Reading the interface between a minibinder and a monooxygenase

The surface this binder covers belongs to an antibiotic biosynthesis monooxygenase from Bacilli. It runs from a helix bearing both hydrophobic and polar side chains across neighbouring strands and loops, which offer several threonines, a tyrosine and charges of both signs. The binder has 74 residues and meets this surface with two helices.

Target sequence: MNFYMTTGTPLFMEQLHKKHGNEKMYILYGTTETLLLHETERKTVFQTPRIYEVVDGANELQQSGFFTLYHIPVSDEGRPIFEKNIKERSGRLKEQTGLVAYRLLRPKKSETYVILLQWTDKRSYDIWKKYDPIAQELENFKIGVKKDNIFNAAIYITTYSGAKQKAEEQEEAGT

Starting binder: NSAALDELFDRLMPILEEPFSEAIEERHRRRAAGEDEGSPEGREADRELDAKIAYYAYLQELVLYYYYYYQQQQ

Predicted structure:
């Protein structure tokens, strides 16, 4: 299974989404950028895709809800151990209250994995982030290791809504 | 003519998307590493990324404005 992403402004991504209305695509609204996601066995229709392979996952993605993307740089040597460690935790993740869908995305062009988590709402994510050991392991870079140099690349988290936000809701999503 | 508009949109899209996406990713990377604070050089680089993001966001919206405008003329 292939997973493609492209990034732009809200209206730009909405136009692209409409142009490919027959494709299984999901539009994700962030504070600065909008993503268009495409999960398919076929080749990308995007002009500048970020290209991933789906190596683990749970459930079907939905358009609604709250999305969190964990961007995790992993050295080539670290890839097998990182994927194993995430897959070992996927059973518990699949049973997490408020989690709609999960994807472990292996990059084809970069070193940065993406763990995509779809939540029913932001509150479900906030609770999981605060209390769950898997959330703490991901945020503290304890599951994956980059070994290309003496400095570890930082992980980062981006968040998105499946619905277009009003200005006051943008403050809650953070910039 | 709708076909010509679609071709123009497809040609411009990667030109505007790639620099925008790269700037967004670099800004996320810098903030995660704490590089956006602590020095005048770090703050200046952060402002330059913000300006680049805003510039390409503006260009994307401009292209889309004219795309819709000319679509409605047809």
């Amino acid at each position: 299974m292939n997973f493609y992403m492209t990034t732009g402004t809200p209206l730009f991504m909405e136009q692209l989404h409409k142009k490919h209305g027959n494709e299984k695509m999901y539009i994700l609204y962030g504070t600065t950028e909008t993503l268009l996601l495409h999960e398919t066995e076929r080749k990308t229709v995007f002009q500048t895709p970020r290209i991933y392979e789906v190596v683990d996952g749970a459930n079907e993605l939905q358009q609604s809800g709250f999305f969190t993307l964990y961007h995790i740089p992993v050295s080539d040597e670290g890839r097998p151990i990182f994927e194993k460690n995430i897959k070992e935790r996927s059973g518990r993740l699949k049973e997490q209250t408020g989690l709609v869908a999960y994807r472990l995305l292996r990059p084809k062009k970069s070193e940065t994995y993406v763990i995509l988590l779809q939540w029913t709402d932001k509150r479900s994510y906030d609770i999981w982030k605060k209390y769950d050991p898997i959330a703490q392991e991901l945020e503290n870079f304890k599951i994956g290791v980059k070994k290309d140099n003496i400095f570890n690349a930082a992980i980062y988290i981006t968040t998105y809504s499946g619905a277009k936000q009003k200005a006051e809701e943008q403050e809650e999503a953070g910039t | 003519n709708s076909a010509a508009l679609d071709e123009l949109f497809d040609r411009l899209m990667p030109i505007l998307e790639e620099p925008f996406s790269e700037a967004i990713e670099e800004r996320h990377r810098r903030r995660a590493a704490g590089e956006d604070e602590g020095s005048p050089e770090g703050r200046e680089a952060d402002r330059e990324l913000d300006a680049k993001i805003a510039y390409y966001a503006y260009l994307q919206e401009l292209v889309l404005y004219y795309y819709y405008y000319y679509q409605q003329q047809q």

All structures here, and the effect of every swap, are inferred from computer predictions rather than measured.

At the start, the binder's first helix stretches from target F12 and K19, past T7 and G8, to target E33, R50 and Y156. Its second helix lies against target T9, L11, F12 and Q15. Swaps always refer to binder residues, and each variant is made from, and compared with, the best design so far, called the template.

Problem: Is A32M together with A57L a neutral change as far as binding goes?

Solution: No, it is predicted to be detrimental. Binder A32 rests against target Y156, while binder A57 only grazes target T9. The variant cannot be placed reliably on the target. Larger side chains may crowd the interface, but neither swap can be blamed alone.

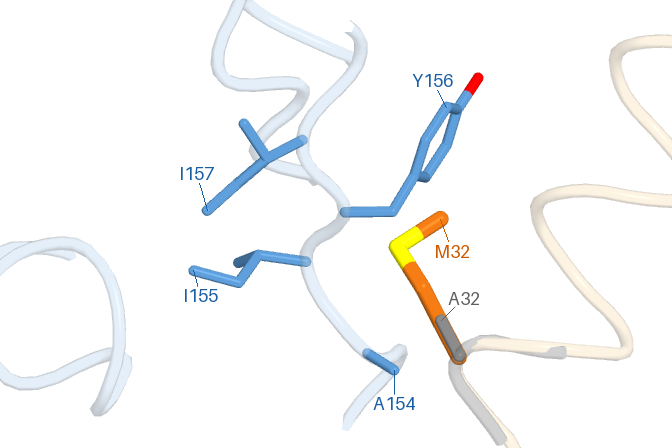
A32M overlaid on the template's pose near target I155 and Y156, with the old side chain gray, the new one orange and target residues blue. These views use one predicted model apiece and draw its polar contacts as dashes; the description keeps to bonds found in a majority of the models.

Problem: Which direction does the affinity for the target move with E17L?

Solution: Upward, and by a large predicted margin. Binder E17 hydrogen-bonds to target T6 and T48 and leans on target F12. Leucine gives up those bonds and nestles against target F12 and M13. Binder M13, L16 and E18 also gain contacts, with target Q47, F12 and T48 respectively. This hydrophobic patch probably suits leucine better than a carboxylate, which is costly to strip of water. The variant becomes the template.

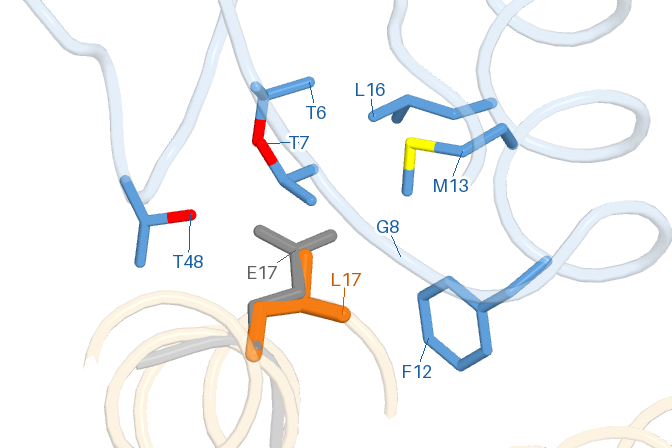
E17L among target T6, F12, M13 and T48.

Problem: Does F20N with E61Y reduce the binder's affinity for the target?

Solution: Yes, predicted affinity falls sharply. Binder F20 covers target T7, G8 and E33, whereas asparagine offers only a hydrogen bond to the T7 backbone. Binder E61 bonds to target T9 and touches L11, but tyrosine finds no lasting partner. Contacts also shift along the first helix, and either swap could be responsible.

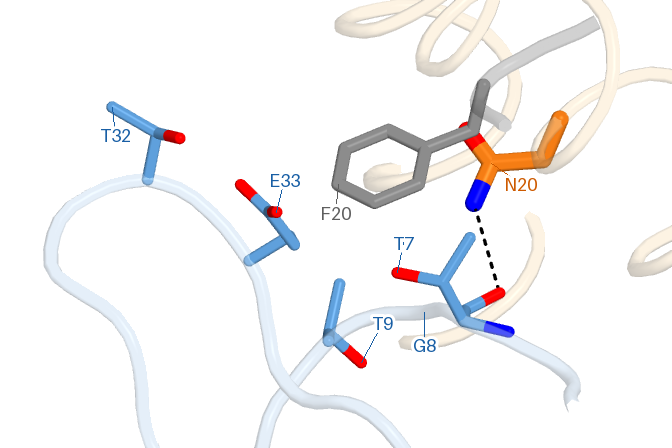
F20N beside target T7, G8 and E33.

Problem: Give a verdict on F20T with H28L: tighter, looser, or same binding?

Solution: Much looser, as modelled. In the template, binder H28 hydrogen-bonds to target E33 and lies against Y156 and T158. A leucine side chain cannot make that bond, and threonine lacks the broad ring that covers target T7 and G8. Both losses may matter, though no dependable bound structure emerges to show it.

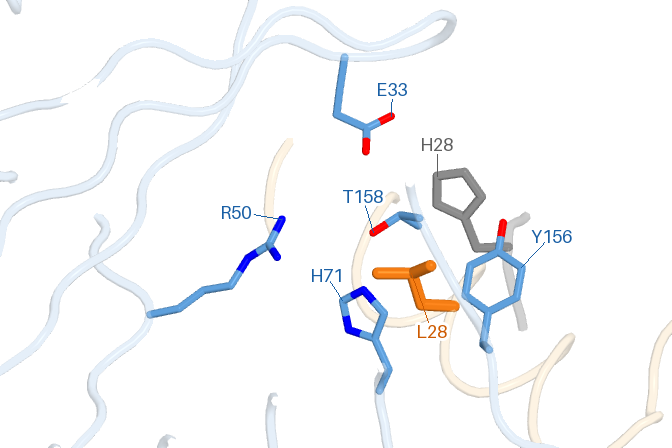
H28L near target E33, Y156 and T158.

Problem: Is L12F neutral for binding?

Solution: Yes, it is predicted to be about neutral. Neither leucine nor phenylalanine at binder position 12 keeps in touch with the target, which probably explains the indifference. The template retains leucine.

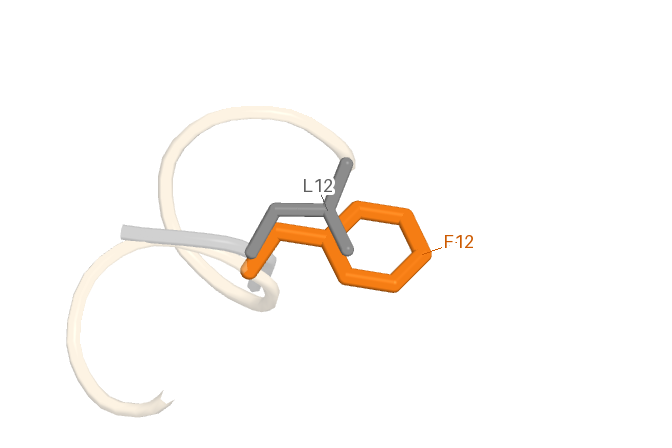
L12F, with no target residue near enough to draw.

Problem: Which way does affinity move with M13R and L17M?

Solution: Steeply downward, in the prediction. Binder M13 touches target F12, L16 and Q47, and binder L17 sits against target F12 and M13. The variant's placement is uncertain. Arginine's positive charge may be unwelcome here, or flexible methionine may fit less well than leucine.

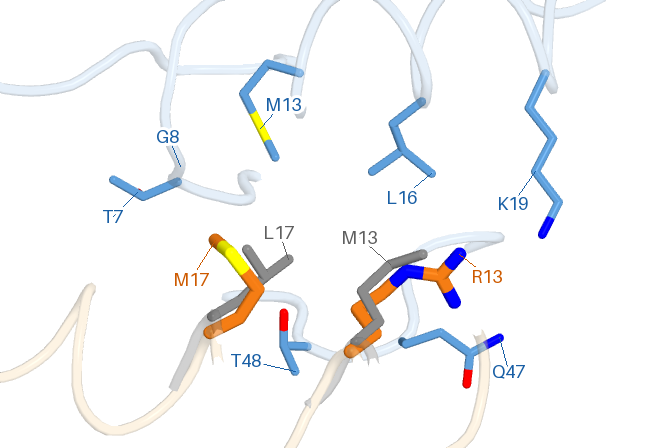
M13R and L17M overlaid on the template's pose near target M13, L16, K19 and Q47.

Problem: Does F20N with L64T reduce affinity?

Solution: Yes, computed affinity decreases greatly. The swaps remove the ring over target T7 and G8 and shorten a side chain that meets target L11 and Q15. No convincing complex is found, so lost packing on both binder helices is only a plausible explanation.

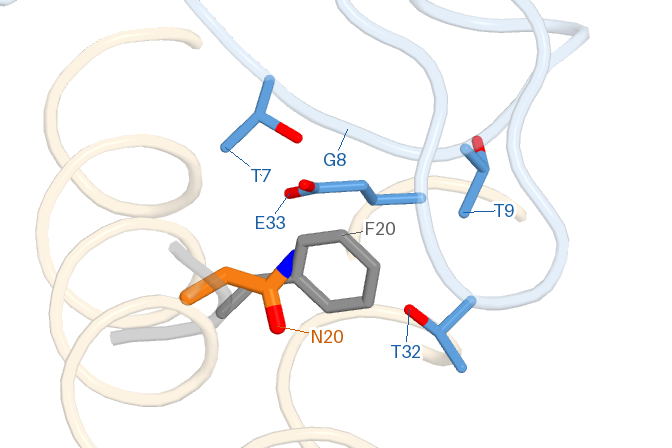
F20N near target T7, G8 and T32.

Problem: What is the verdict on H28Q: tighter, looser, or the same?

Solution: Far looser, by prediction. Glutamine keeps the hydrogen bond to target E33 and the contact with Y156, but loses target T158. Farther away, binder M13, P14 and L16 each lose a contact. This lone swap suggests that the bond is not enough, and that histidine's flat ring helps seat the helix.

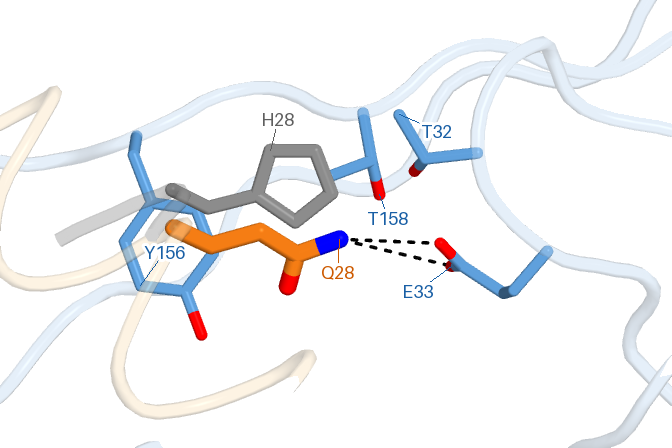
H28Q with target T32, E33, Y156 and T158.

Problem: Is L16G with E25D a neutral change?

Solution: Yes, expected binding is about the same. The shorter aspartate preserves the salt bridge to target R50. Glycine gives up leucine's contact with target F12, but among other shifts binder V63 now reaches that ring and binder S21 bonds to target R50. Gains and losses may cancel. Neither swap is carried forward.

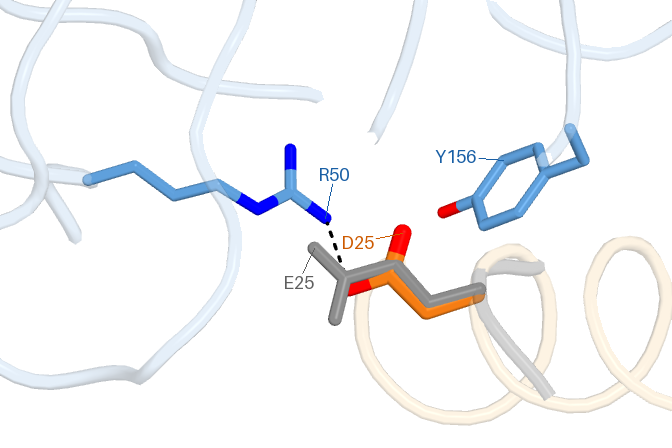
E25D beside target R50 and Y156.

Problem: Which direction does affinity take with F20Y and H28R?

Solution: Downward, with a large predicted loss. Tyrosine still covers target T7 and G8, trades E33 for T9, and bonds to the target's T32 backbone. Arginine keeps target Y156 and T158, bonds to T32 and forms a salt bridge with E33. Binder A32 parts from target Y156, but these mostly favorable-looking contacts do not explain the drop.

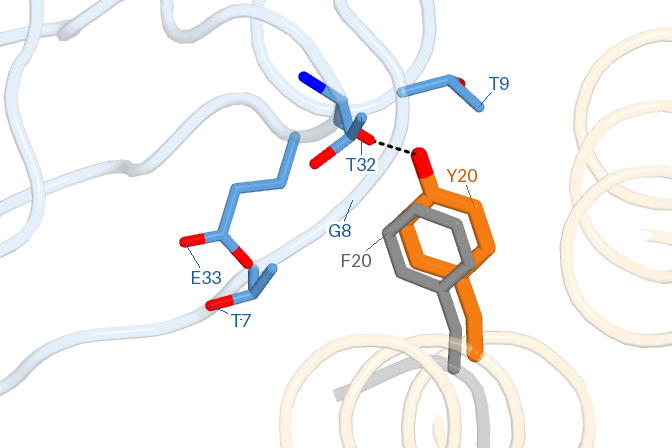
F20Y among target T7, G8, T9 and T32.

Problem: Does H28K reduce the binder's affinity?

Solution: Yes, modelled affinity drops a long way. Lysine could in principle pair with target E33, yet the variant settles into no trustworthy arrangement. A flexible, charged chain seems a poor substitute for a compact ring against target Y156 and T158.

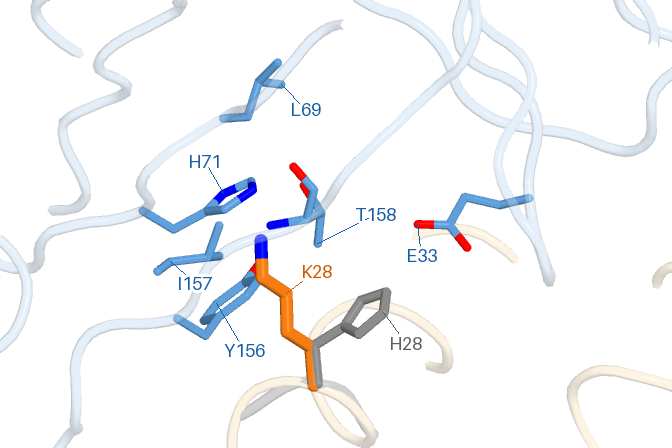
H28K overlaid on the template's pose near target E33, Y156 and T158.

Problem: Give a verdict on D10S with H28L: tighter, looser, or the same?

Solution: Binding is predicted to be much looser. Serine cannot reproduce the salt bridge from binder D10 to target K19, nor leucine the histidine's bond to target E33. The bound structure is unresolved. The other swaps at binder position 28 make H28L a suspect, while the cost of D10S remains unknown.

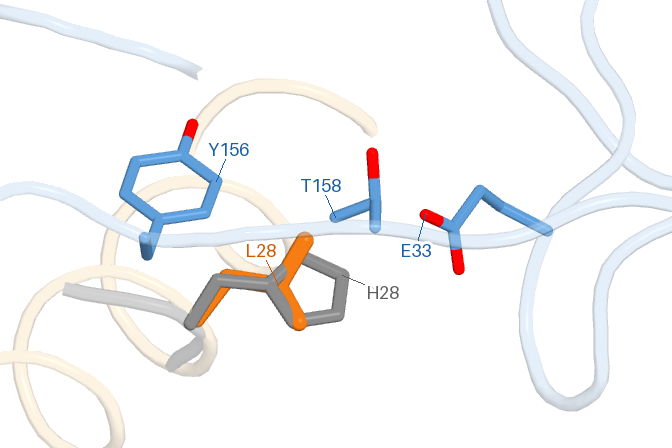
H28L overlaid on the template's pose beside target E33, Y156 and T158.

Problem: Is Y67R neutral as far as binding goes?

Solution: No, it is predicted to be highly detrimental. Binder Y67 merely brushes target Q15, yet with arginine there the binder has no reliable position on the target. So slight a contact does not account for the loss.

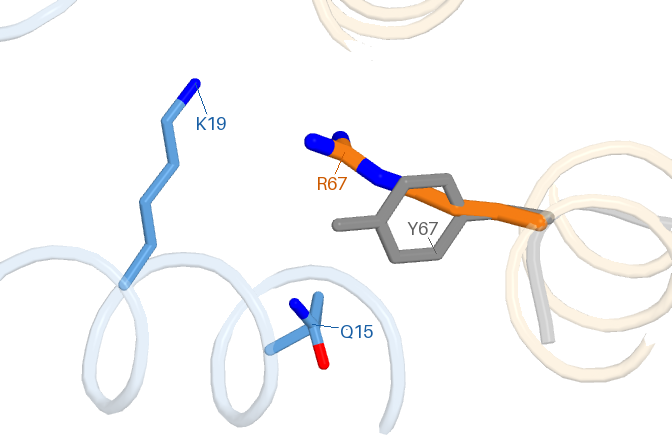
Y67R overlaid on the template's pose near target Q15 and K19.

Problem: Which way does affinity move with F9W?

Solution: Downward, as computed. Binder F9 lies against target F12, and tryptophan keeps that contact while adding target Q15. The bigger ring may fit more awkwardly, though the contacts reveal no cause.

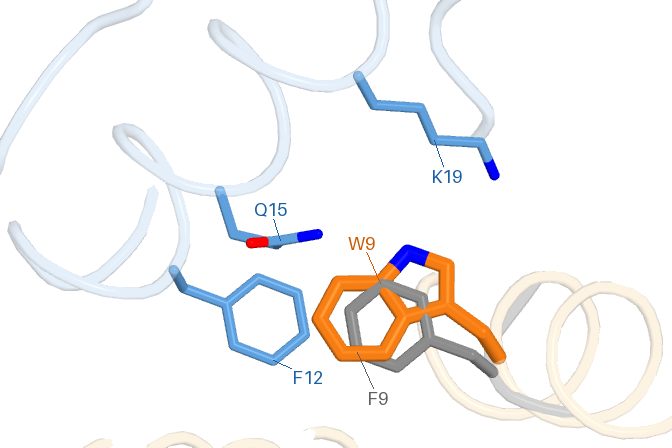
F9W beside target F12, Q15 and K19.

Problem: Does M13E with F20Y reduce affinity for the target?

Solution: No, predicted affinity increases. Binder E13 leaves target F12, stays against target L16 and Q47, and adds a hydrogen bond to the Q47 backbone. Binder Y20 leaves target E33, still covers T7 and G8, and bonds to the T32 backbone. Either new bond may help, but the swaps share the credit. The result also points to H28R as the likelier problem in the earlier F20Y variant. Both swaps enter the template.

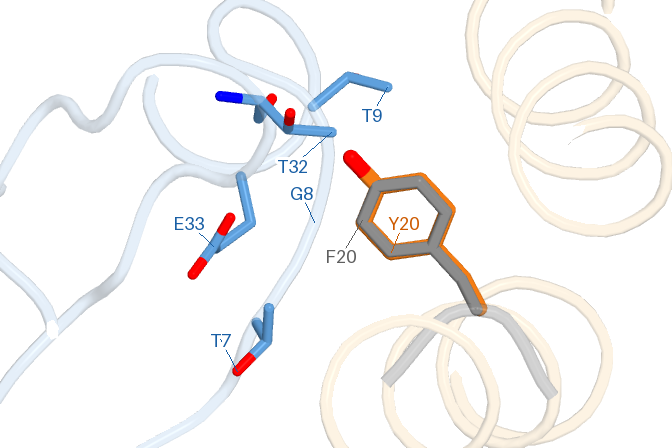
F20Y with target T7, G8, T32 and E33.

This variant, carrying M13E, E17L and F20Y, is the best overall and is predicted to bind far better than the starting design.

Final binder: NSAALDELFDRLEPILLEPYSEAIEERHRRRAAGEDEGSPEGREADRELDAKIAYYAYLQELVLYYYYYYQQQQ

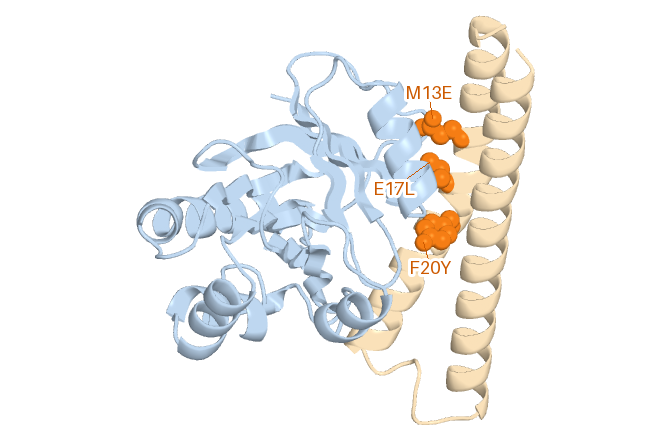
The final complex, with the target pale blue, the binder pale orange and the side chains changed by M13E, E17L and F20Y as orange spheres.

The predictions favor, most clearly, a leucine at binder position 17 against target F12 and M13, even at the price of hydrogen bonds. They favor histidine at binder position 28, bonding to target E33 while resting on Y156 and T158. An aromatic ring at binder position 20 appears to suit target T7 and G8, and tyrosine there with glutamate at position 13 adds bonds to the target's backbone.

Around these positions, the favored design keeps binder F9 against target F12, acidic side chains at 10 and 25 facing target K19 and R50, and binder Q60 and E61 bonded to target T9. Binder L64, Y67 and Y68 gather around target Q15. Most of these supporting residues are not tested alone.

The predictions argue against glutamine or lysine at binder position 28, arginine at 67 and tryptophan at 9. Paired swaps also caution against small polar residues at 20 and against enlarging the alanines at 32 and 57 together. On this surface, the fit of a side chain seems to matter more than how many residues it touches.